# Substitutions in a helical minibinder against a Propionivibrio DUF4351 protein

Target sequence: KDLSADANTRRLAFVRERALHDEVSELRAEREKGEIEGMIKGKLEGKLEGKLEGKLEGECMLLERLIIKRFGSLTDDVRTRLRTATADQLEAWAERIFDSCTLAEIFNDH

Starting binder sequence: SPRRRRLRSALTKALFSTFNELREEVLEEAAEEGSEEARERAERRIDQIADILADAFLRVADAMR

In silico complex, binder last:
């Protein structure tokens, strides 16, 4: 009784695991092939026509992601400082990631 | 070392310039399409690009330590 139920449970878990793996693989293939290929090719032809405000928003987003991946989280004070910074400041802080062990070290102004 | 500092600066500049260019292209395409669905898809693609580039940058940073 229990052996039969255990075998079915393992079989269902295995089938579910493989189905999930296949879905992830399909999503990765779509992401990498279709839209990204188009973006790379269009870069050589296109003229960037974005707004200057968009540049600051994008760079802030990128630095926030770097900080979260490296240090785990943002405090509200750091988030506010990033949102009021210039592009030059954002890029300089990102460069300090190479030398920084703590989040506070990124914001040293030397 | 001065060479190492120059490499780090070049990598940081390349990271942001590549992201800025790709983000602008994605947003321009969505604006030409003009729908809210195109805008939402563009935002998800920008998140994916940022994630890929950030991971690559941090791997290089770890390798240079």

The target is a DUF4351 domain-containing protein from Propionivibrio sp., possibly a single domain of it. The site is largely helical, with nonpolar M61, L62, L66, A94 and F98 among basic R65, K69 and R70 and acidic E57, E59, E91, E95 and D99. The 65-residue binder meets it with two helices. All structures and outcomes here are computed, and none comes from measurement.

Each design is built on, and compared with, the best so far, called the working design. Residues belong to the binder unless identified as the target's.

## 1. R65→K

Introduced into the starting design, R65→K produces no net change in predicted binding. The terminal arginine hydrogen-bonds to the backbone of target I97 and S100. Lysine loses both bonds as the binder shifts, and remains near the like charge of target R70. These bonds seem dispensable, and the starting design stays in place.

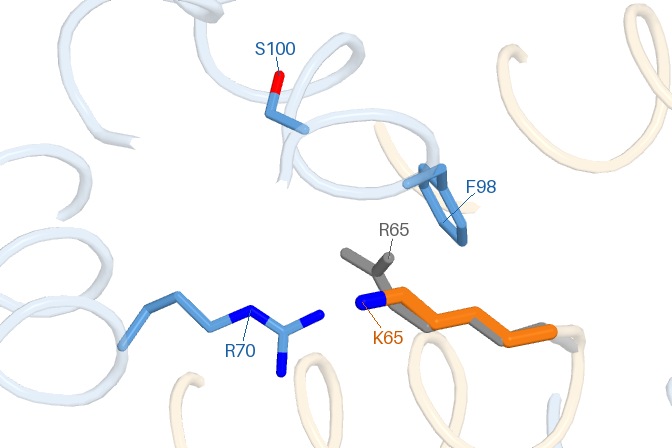
R65→K near target R70, F98 and S100, with the old side chain gray, the new one orange and target residues blue. Here and below, any dashes link polar atoms that lie close in one sampled model; only those that persist from model to model count as bonds in the text.

## 2. L15→E and Q48→L

The pair L15→E and Q48→L appears detrimental to predicted binding and is dropped. Position 15, in the first helix, touches target L62 before and after, while position 48 has no stable contact in either form. The binder moves, and T12 and D47 gain contacts. Placing a carboxylate against a leucine is the likelier cost, although the substitutions are not tested separately.

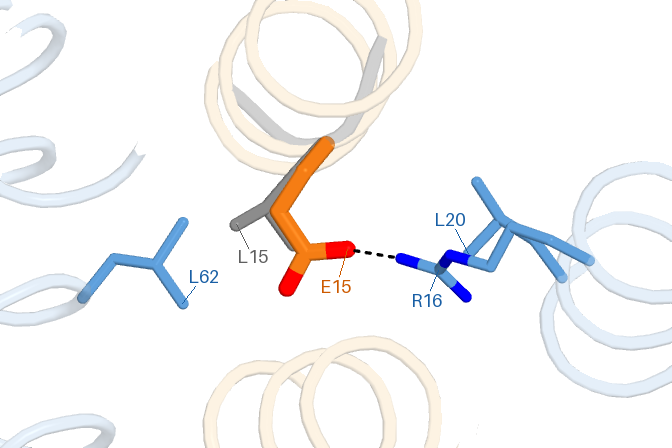
L15→E with target R16, L20 and L62.

## 3. L11→I and D62→S

Against the target, L11→I with D62→S makes for an essentially unchanged binder in the model. Isoleucine preserves the first helix's nonpolar contact with target F98 despite some repositioning. Serine gives up the salt bridge from the second helix to target R70, which suggests that this bridge is not essential. Neither is retained.

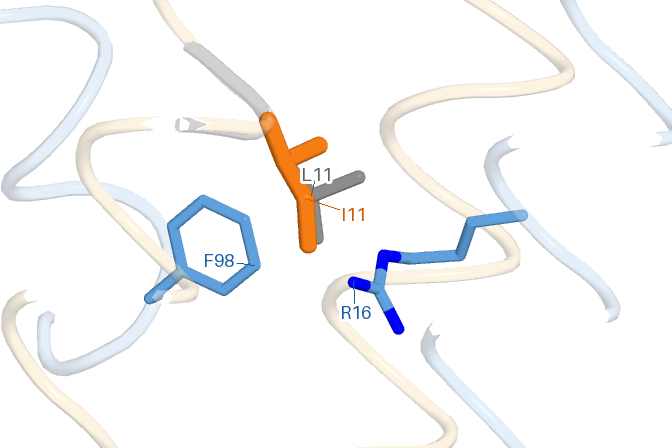
L11→I with target R16 and F98.

## 4. D51→Q

D51→Q produces a loss in predicted binding and is not kept. From the second helix, aspartate forms salt bridges with both target R65 and K69. Neutral glutamine only lies against that lysine and hydrogen-bonds to it, and A54 loses contact with target R65. One hydrogen bond is probably poor compensation for two charge pairs.

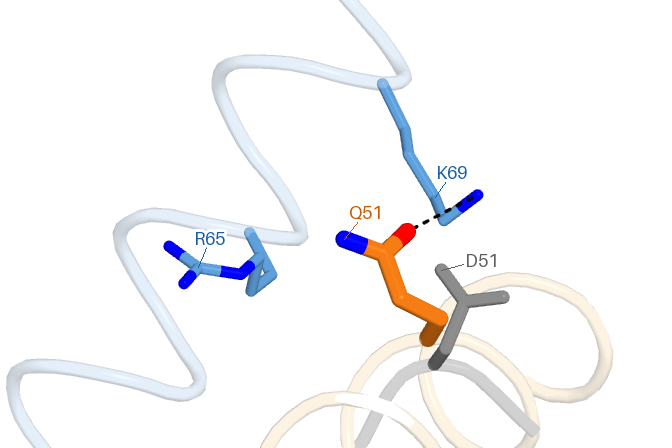
D51→Q with target R65 and K69.

## 5. R8→K

R8→K appears beneficial to predicted binding. Both residues, early in the first helix, rest against target F98 and pair with target D99. The binder settles somewhat differently, but the unchanged contacts do not explain the gain. The K8 variant becomes the working design.

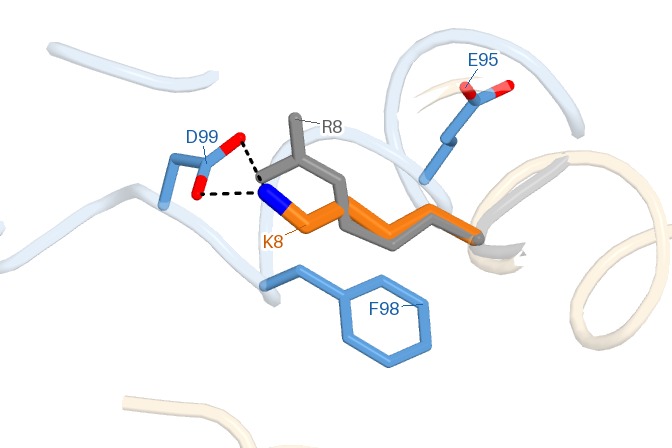
R8→K with target E95, F98 and D99.

## 6. L53→M and M64→T

Together, L53→M and M64→T make for a much worse predicted binder, and both are discarded. In the second helix, L53 touches target L27 and M64 lies against target F98. M53 has no lasting contact, and the shorter, more polar T64 only grazes the ring. In the shifted complex L58 also leaves target R70, while R4 gains a salt bridge to target D99. Lost nonpolar contact at either position could account for the decline.

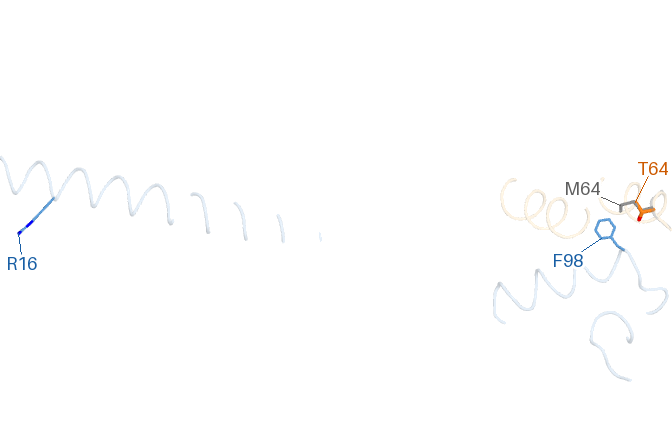
M64→T with target R16 and F98.

## 7. K8→A and E29→R

Introduced into the working design, K8→A and E29→R produce no net change in computed binding. Alanine still touches target F98 but cannot pair with target D99, and position 29 loses its contact with target M39. As the binder adjusts, N20 and R23 gain contacts with target E59 and G54, respectively. The salt bridge at position 8 seems expendable in this combination. The working design keeps K8 and E29.

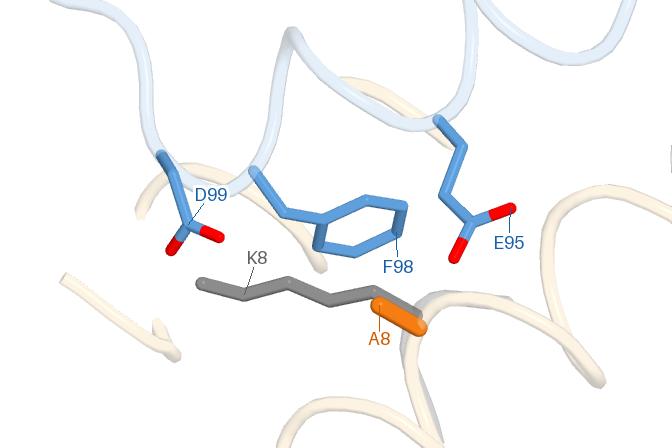
K8→A with target E95, F98 and D99.

## 8. S9→R and A61→V

The combination of S9→R and A61→V appears beneficial to modelled binding, and both are carried forward. S9 only brushes target E95, whereas arginine lies along it and forms a salt bridge. Near the end of the second helix, valine keeps alanine's contact with target F98 and also reaches target I97. Charge pairing and fuller nonpolar packing are both plausible contributors, and their shares cannot be separated.

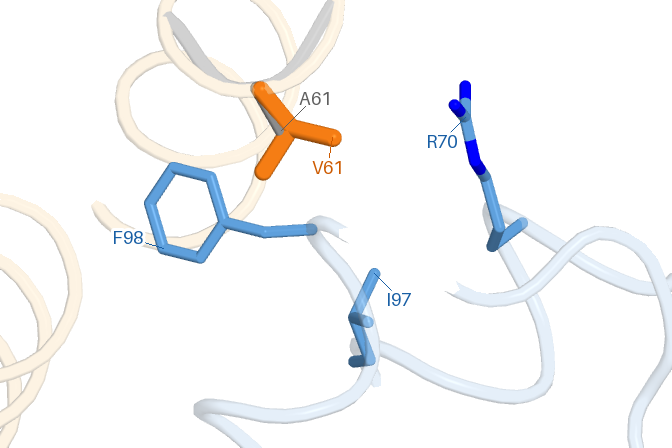
A61→V with target R70, I97 and F98.

## 9. D47→Q and L58→Q

Against the target, D47→Q with L58→Q makes for a far worse binder in the prediction. D47 touches target M61 and pairs with target R65, but glutamine scarcely reaches either. L58 lies against target L66, K69 and R70, and Q58 retains only the last.

The binder moves, losing the salt bridges from D51 to target K69 and from D62 to target R70. Target L66 loses contact with A54 and meets L15 and F16 instead. The pair seems to unseat the second helix, and is set aside.

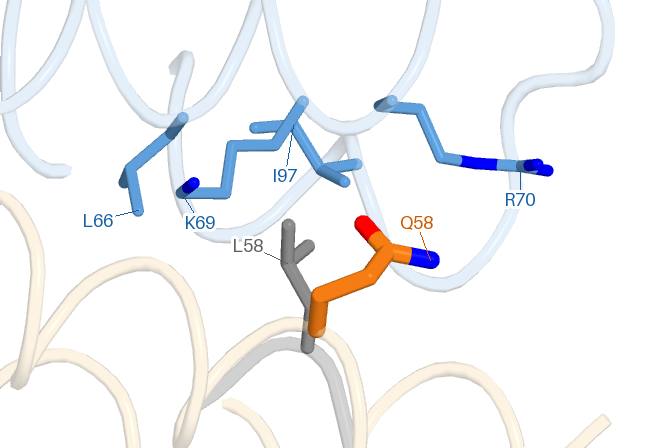
L58→Q with target L66, K69, R70 and I97.

## 10. F16→L and D55→N

F16→L and D55→N together produce a loss in predicted binding, so neither is adopted. In the first helix, F16 spans target E59, L62, E91 and A94, and the smaller leucine loses the two nonpolar partners. Asparagine reduces the salt bridge between position 55 and target K69 to a hydrogen bond. F19 and R23 gain contacts, while N20, D47 and L58 each lose one. Reduced packing and weaker charge pairing may both contribute.

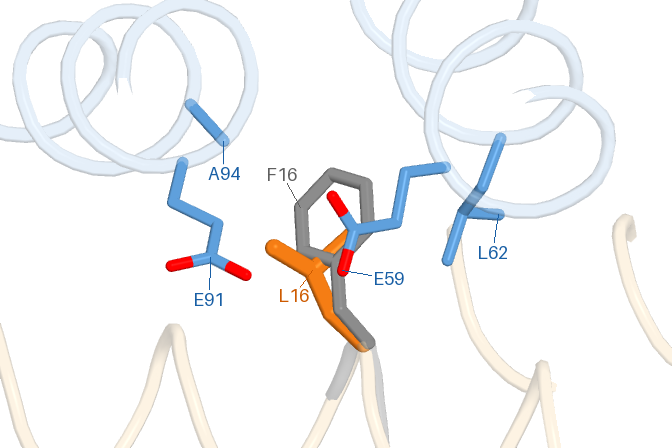
F16→L with target E59, L62, E91 and A94.

## 11. L22→R and R39→D

The pair L22→R and R39→D appears beneficial to predicted binding and joins the working design. Neither position 22 in the first helix nor position 39 in the second makes a stable target contact, before or after. The binder's placement changes, perhaps through an effect on its own helices, but direct contacts offer no explanation for the gain.

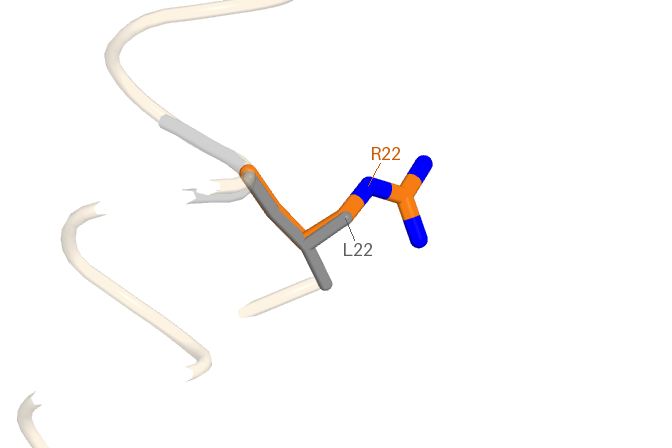
L22→R, with no target residue close enough to be drawn.

## 12. V61→I and R65→F

Combining V61→I with R65→F makes for a worse predicted binder, and the working design stands. Isoleucine touches target I97 and F98, as valine does. The terminal phenylalanine trades hydrogen bonds to the backbone of target I97 and S100 for contact with target F98, and the binder shifts. Lysine loses the same bonds without penalty in design 1, so crowding by one or both new side chains is a more plausible cause.

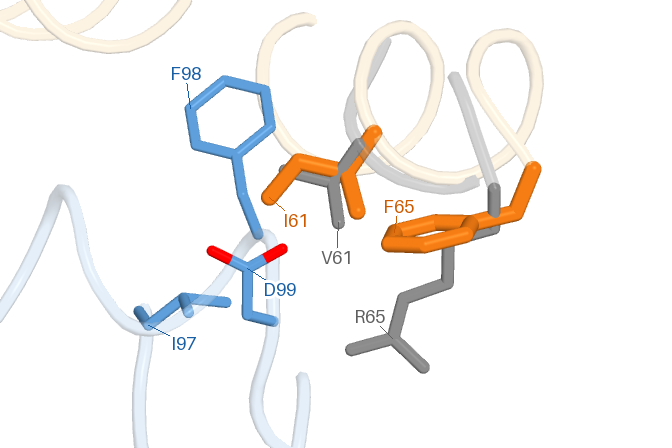
R65→F and V61→I with target I97, F98 and D99.

## 13. E24→R and F57→K

Introduced into the working design, E24→R and F57→K produce a large loss in predicted binding and are rejected. Reversing the charge at position 24 removes a salt bridge with target K51. F57, in the second helix, contacts target L66 and F98. Lysine keeps the leucine contact and hydrogen-bonds to the backbone of target A94, but loses F98.

With the binder displaced, V60 reaches target F98 and D51 gains contact with target K69, while D62 parts from target R70. A charge in this nonpolar patch is probably costly, though position 24 may share responsibility.

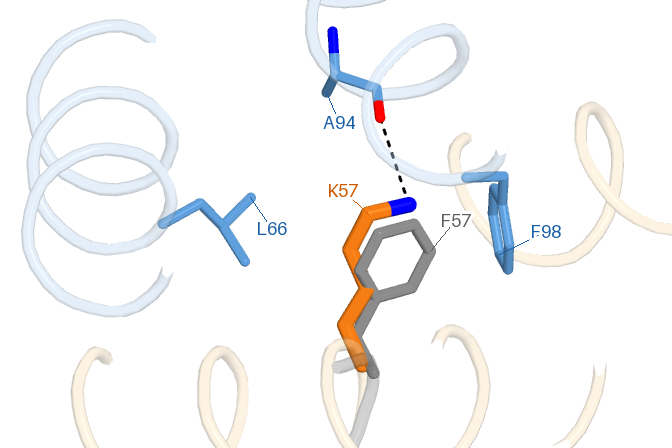
F57→K with target L66, A94 and F98.

## 14. D51→W

D51→W appears inconsequential for predicted binding and is not carried forward. Tryptophan replaces two salt bridges with packing against target R65, I68 and K69, and A54 loses contact with that lysine as the binder moves. The broad ring may recover through surface contact what is lost in charge pairing, which the smaller glutamine of design 4 apparently cannot.

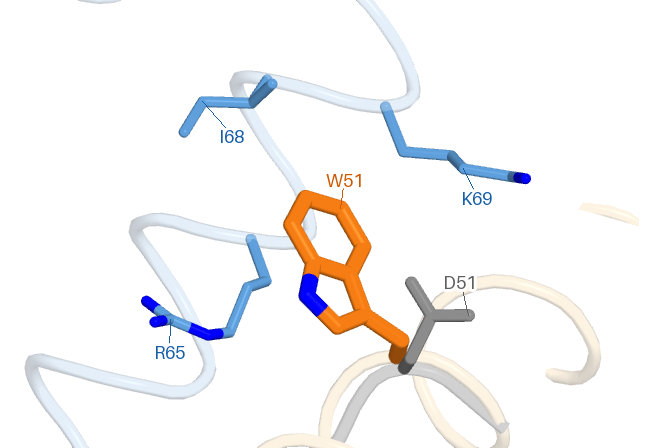
D51→W with target R65, I68 and K69.

## 15. R23→Q and A50→F

Against the target, R23→Q with A50→F makes for a worse binder in the model, and both are dropped. R23 lies over target G54 and G58, hydrogen-bonds to the backbone of the former and pairs with target E57. Glutamine only skims the glycines.

A50 touches target R65, and phenylalanine adds target M61 and L62. The binder is repositioned, with F16 losing target L62 even as it, T12 and N20 gain other contacts. The loss may reflect the missing arginine interactions, intrusion of the new ring, or both.

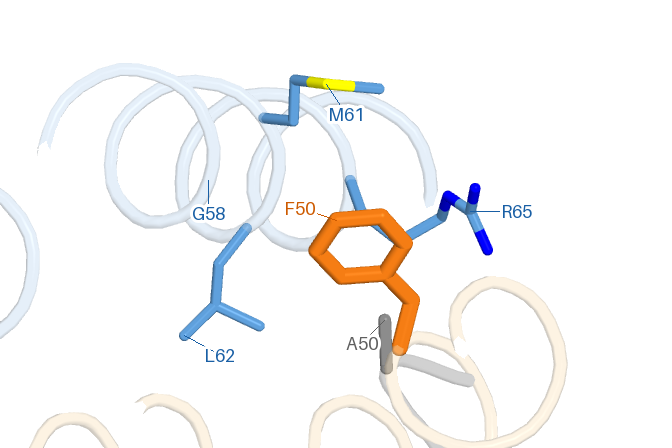
A50→F with target G58, M61, L62 and R65.

## 16. K8→Q and Q48→E

K8→Q and Q48→E produce no net change in expected binding and are not retained. Glutamine stays against target F98 but loses the salt bridge to target D99, which pairs with R4 instead, possibly in compensation. Position 48 still has no lasting target contact. As in design 7, position 8 seems able to do without its charge.

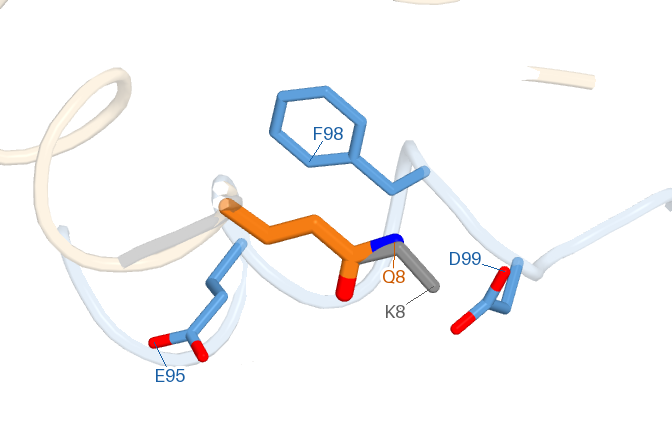
K8→Q with target E95, F98 and D99.

## 17. F57→V

F57→V appears strongly detrimental to predicted binding and is discarded. Valine still touches target L66 and F98, but the binder shifts and D62 loses its salt bridge to target R70. New contacts from K8, N20 and R23 do not offset the change. This single substitution suggests that nonpolar character alone is insufficient here, and that the ring's size and shape help seat the second helix.

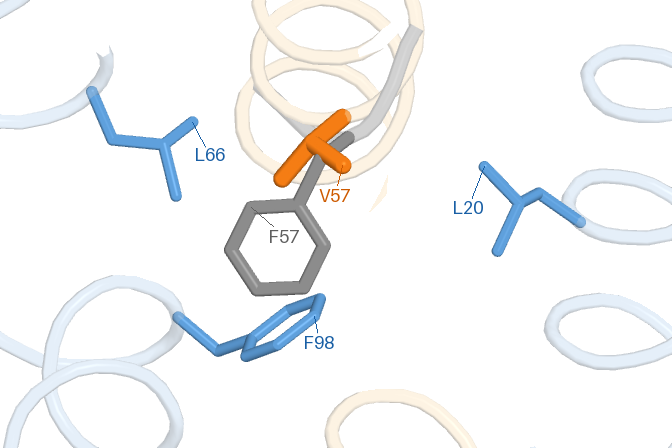
F57→V with target L20, L66 and F98.

## Final design

The best design overall is design 11, which carries R8→K, S9→R, L22→R, R39→D and A61→V. It is predicted to bind far better than the starting design, and its interface is modelled with confidence.

Final binder sequence: SPRRRRLKRALTKALFSTFNERREEVLEEAAEEGSEEADERAERRIDQIADILADAFLRVVDAMR

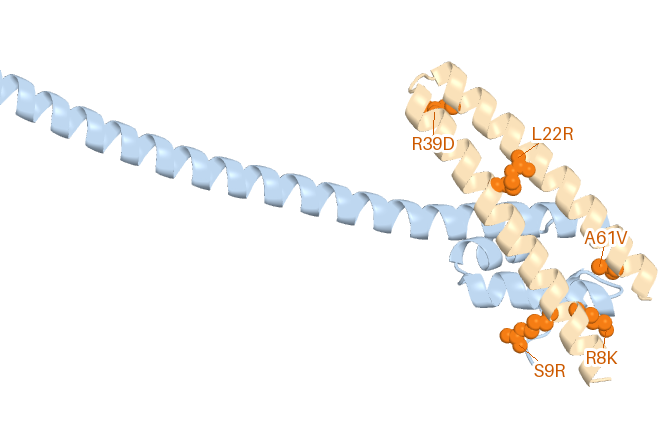
The final complex, with the target pale blue, the binder pale orange and side chains that differ from the start shown as orange spheres.

## What the predictions favor

The predictions favor nonpolar coverage of target L62, L66 and F98. Phenylalanine at binder position 57 has the clearest support. L15, F16, L53, L58 and M64 are also worth preserving, although their evidence comes from paired substitutions. Position 11 accepts leucine or isoleucine, and valine at 61, alongside R9, belongs to a favored pair.

Around this core, the favored binder places acidic residues at 47, 51 and 55, facing target R65 and K69. Position 51 also accepts tryptophan, but fares worse with glutamine. On the first helix, R9, R23 and E24 complement target E95, E57 and K51, respectively, though none is tested alone. Lysine is preferred to arginine at 8, yet its salt bridge seems optional, as does that of D62. R22 and D39 are favored together without directly touching the target.

The changes to avoid are shrinking F57, placing polar or charged side chains in the nonpolar core, and neutralizing the acidic residues with amides. Added bulk at 50, 61 or 65 also warrants caution, since the paired designs that introduce F50, I61 and F65 are predicted to bind less well.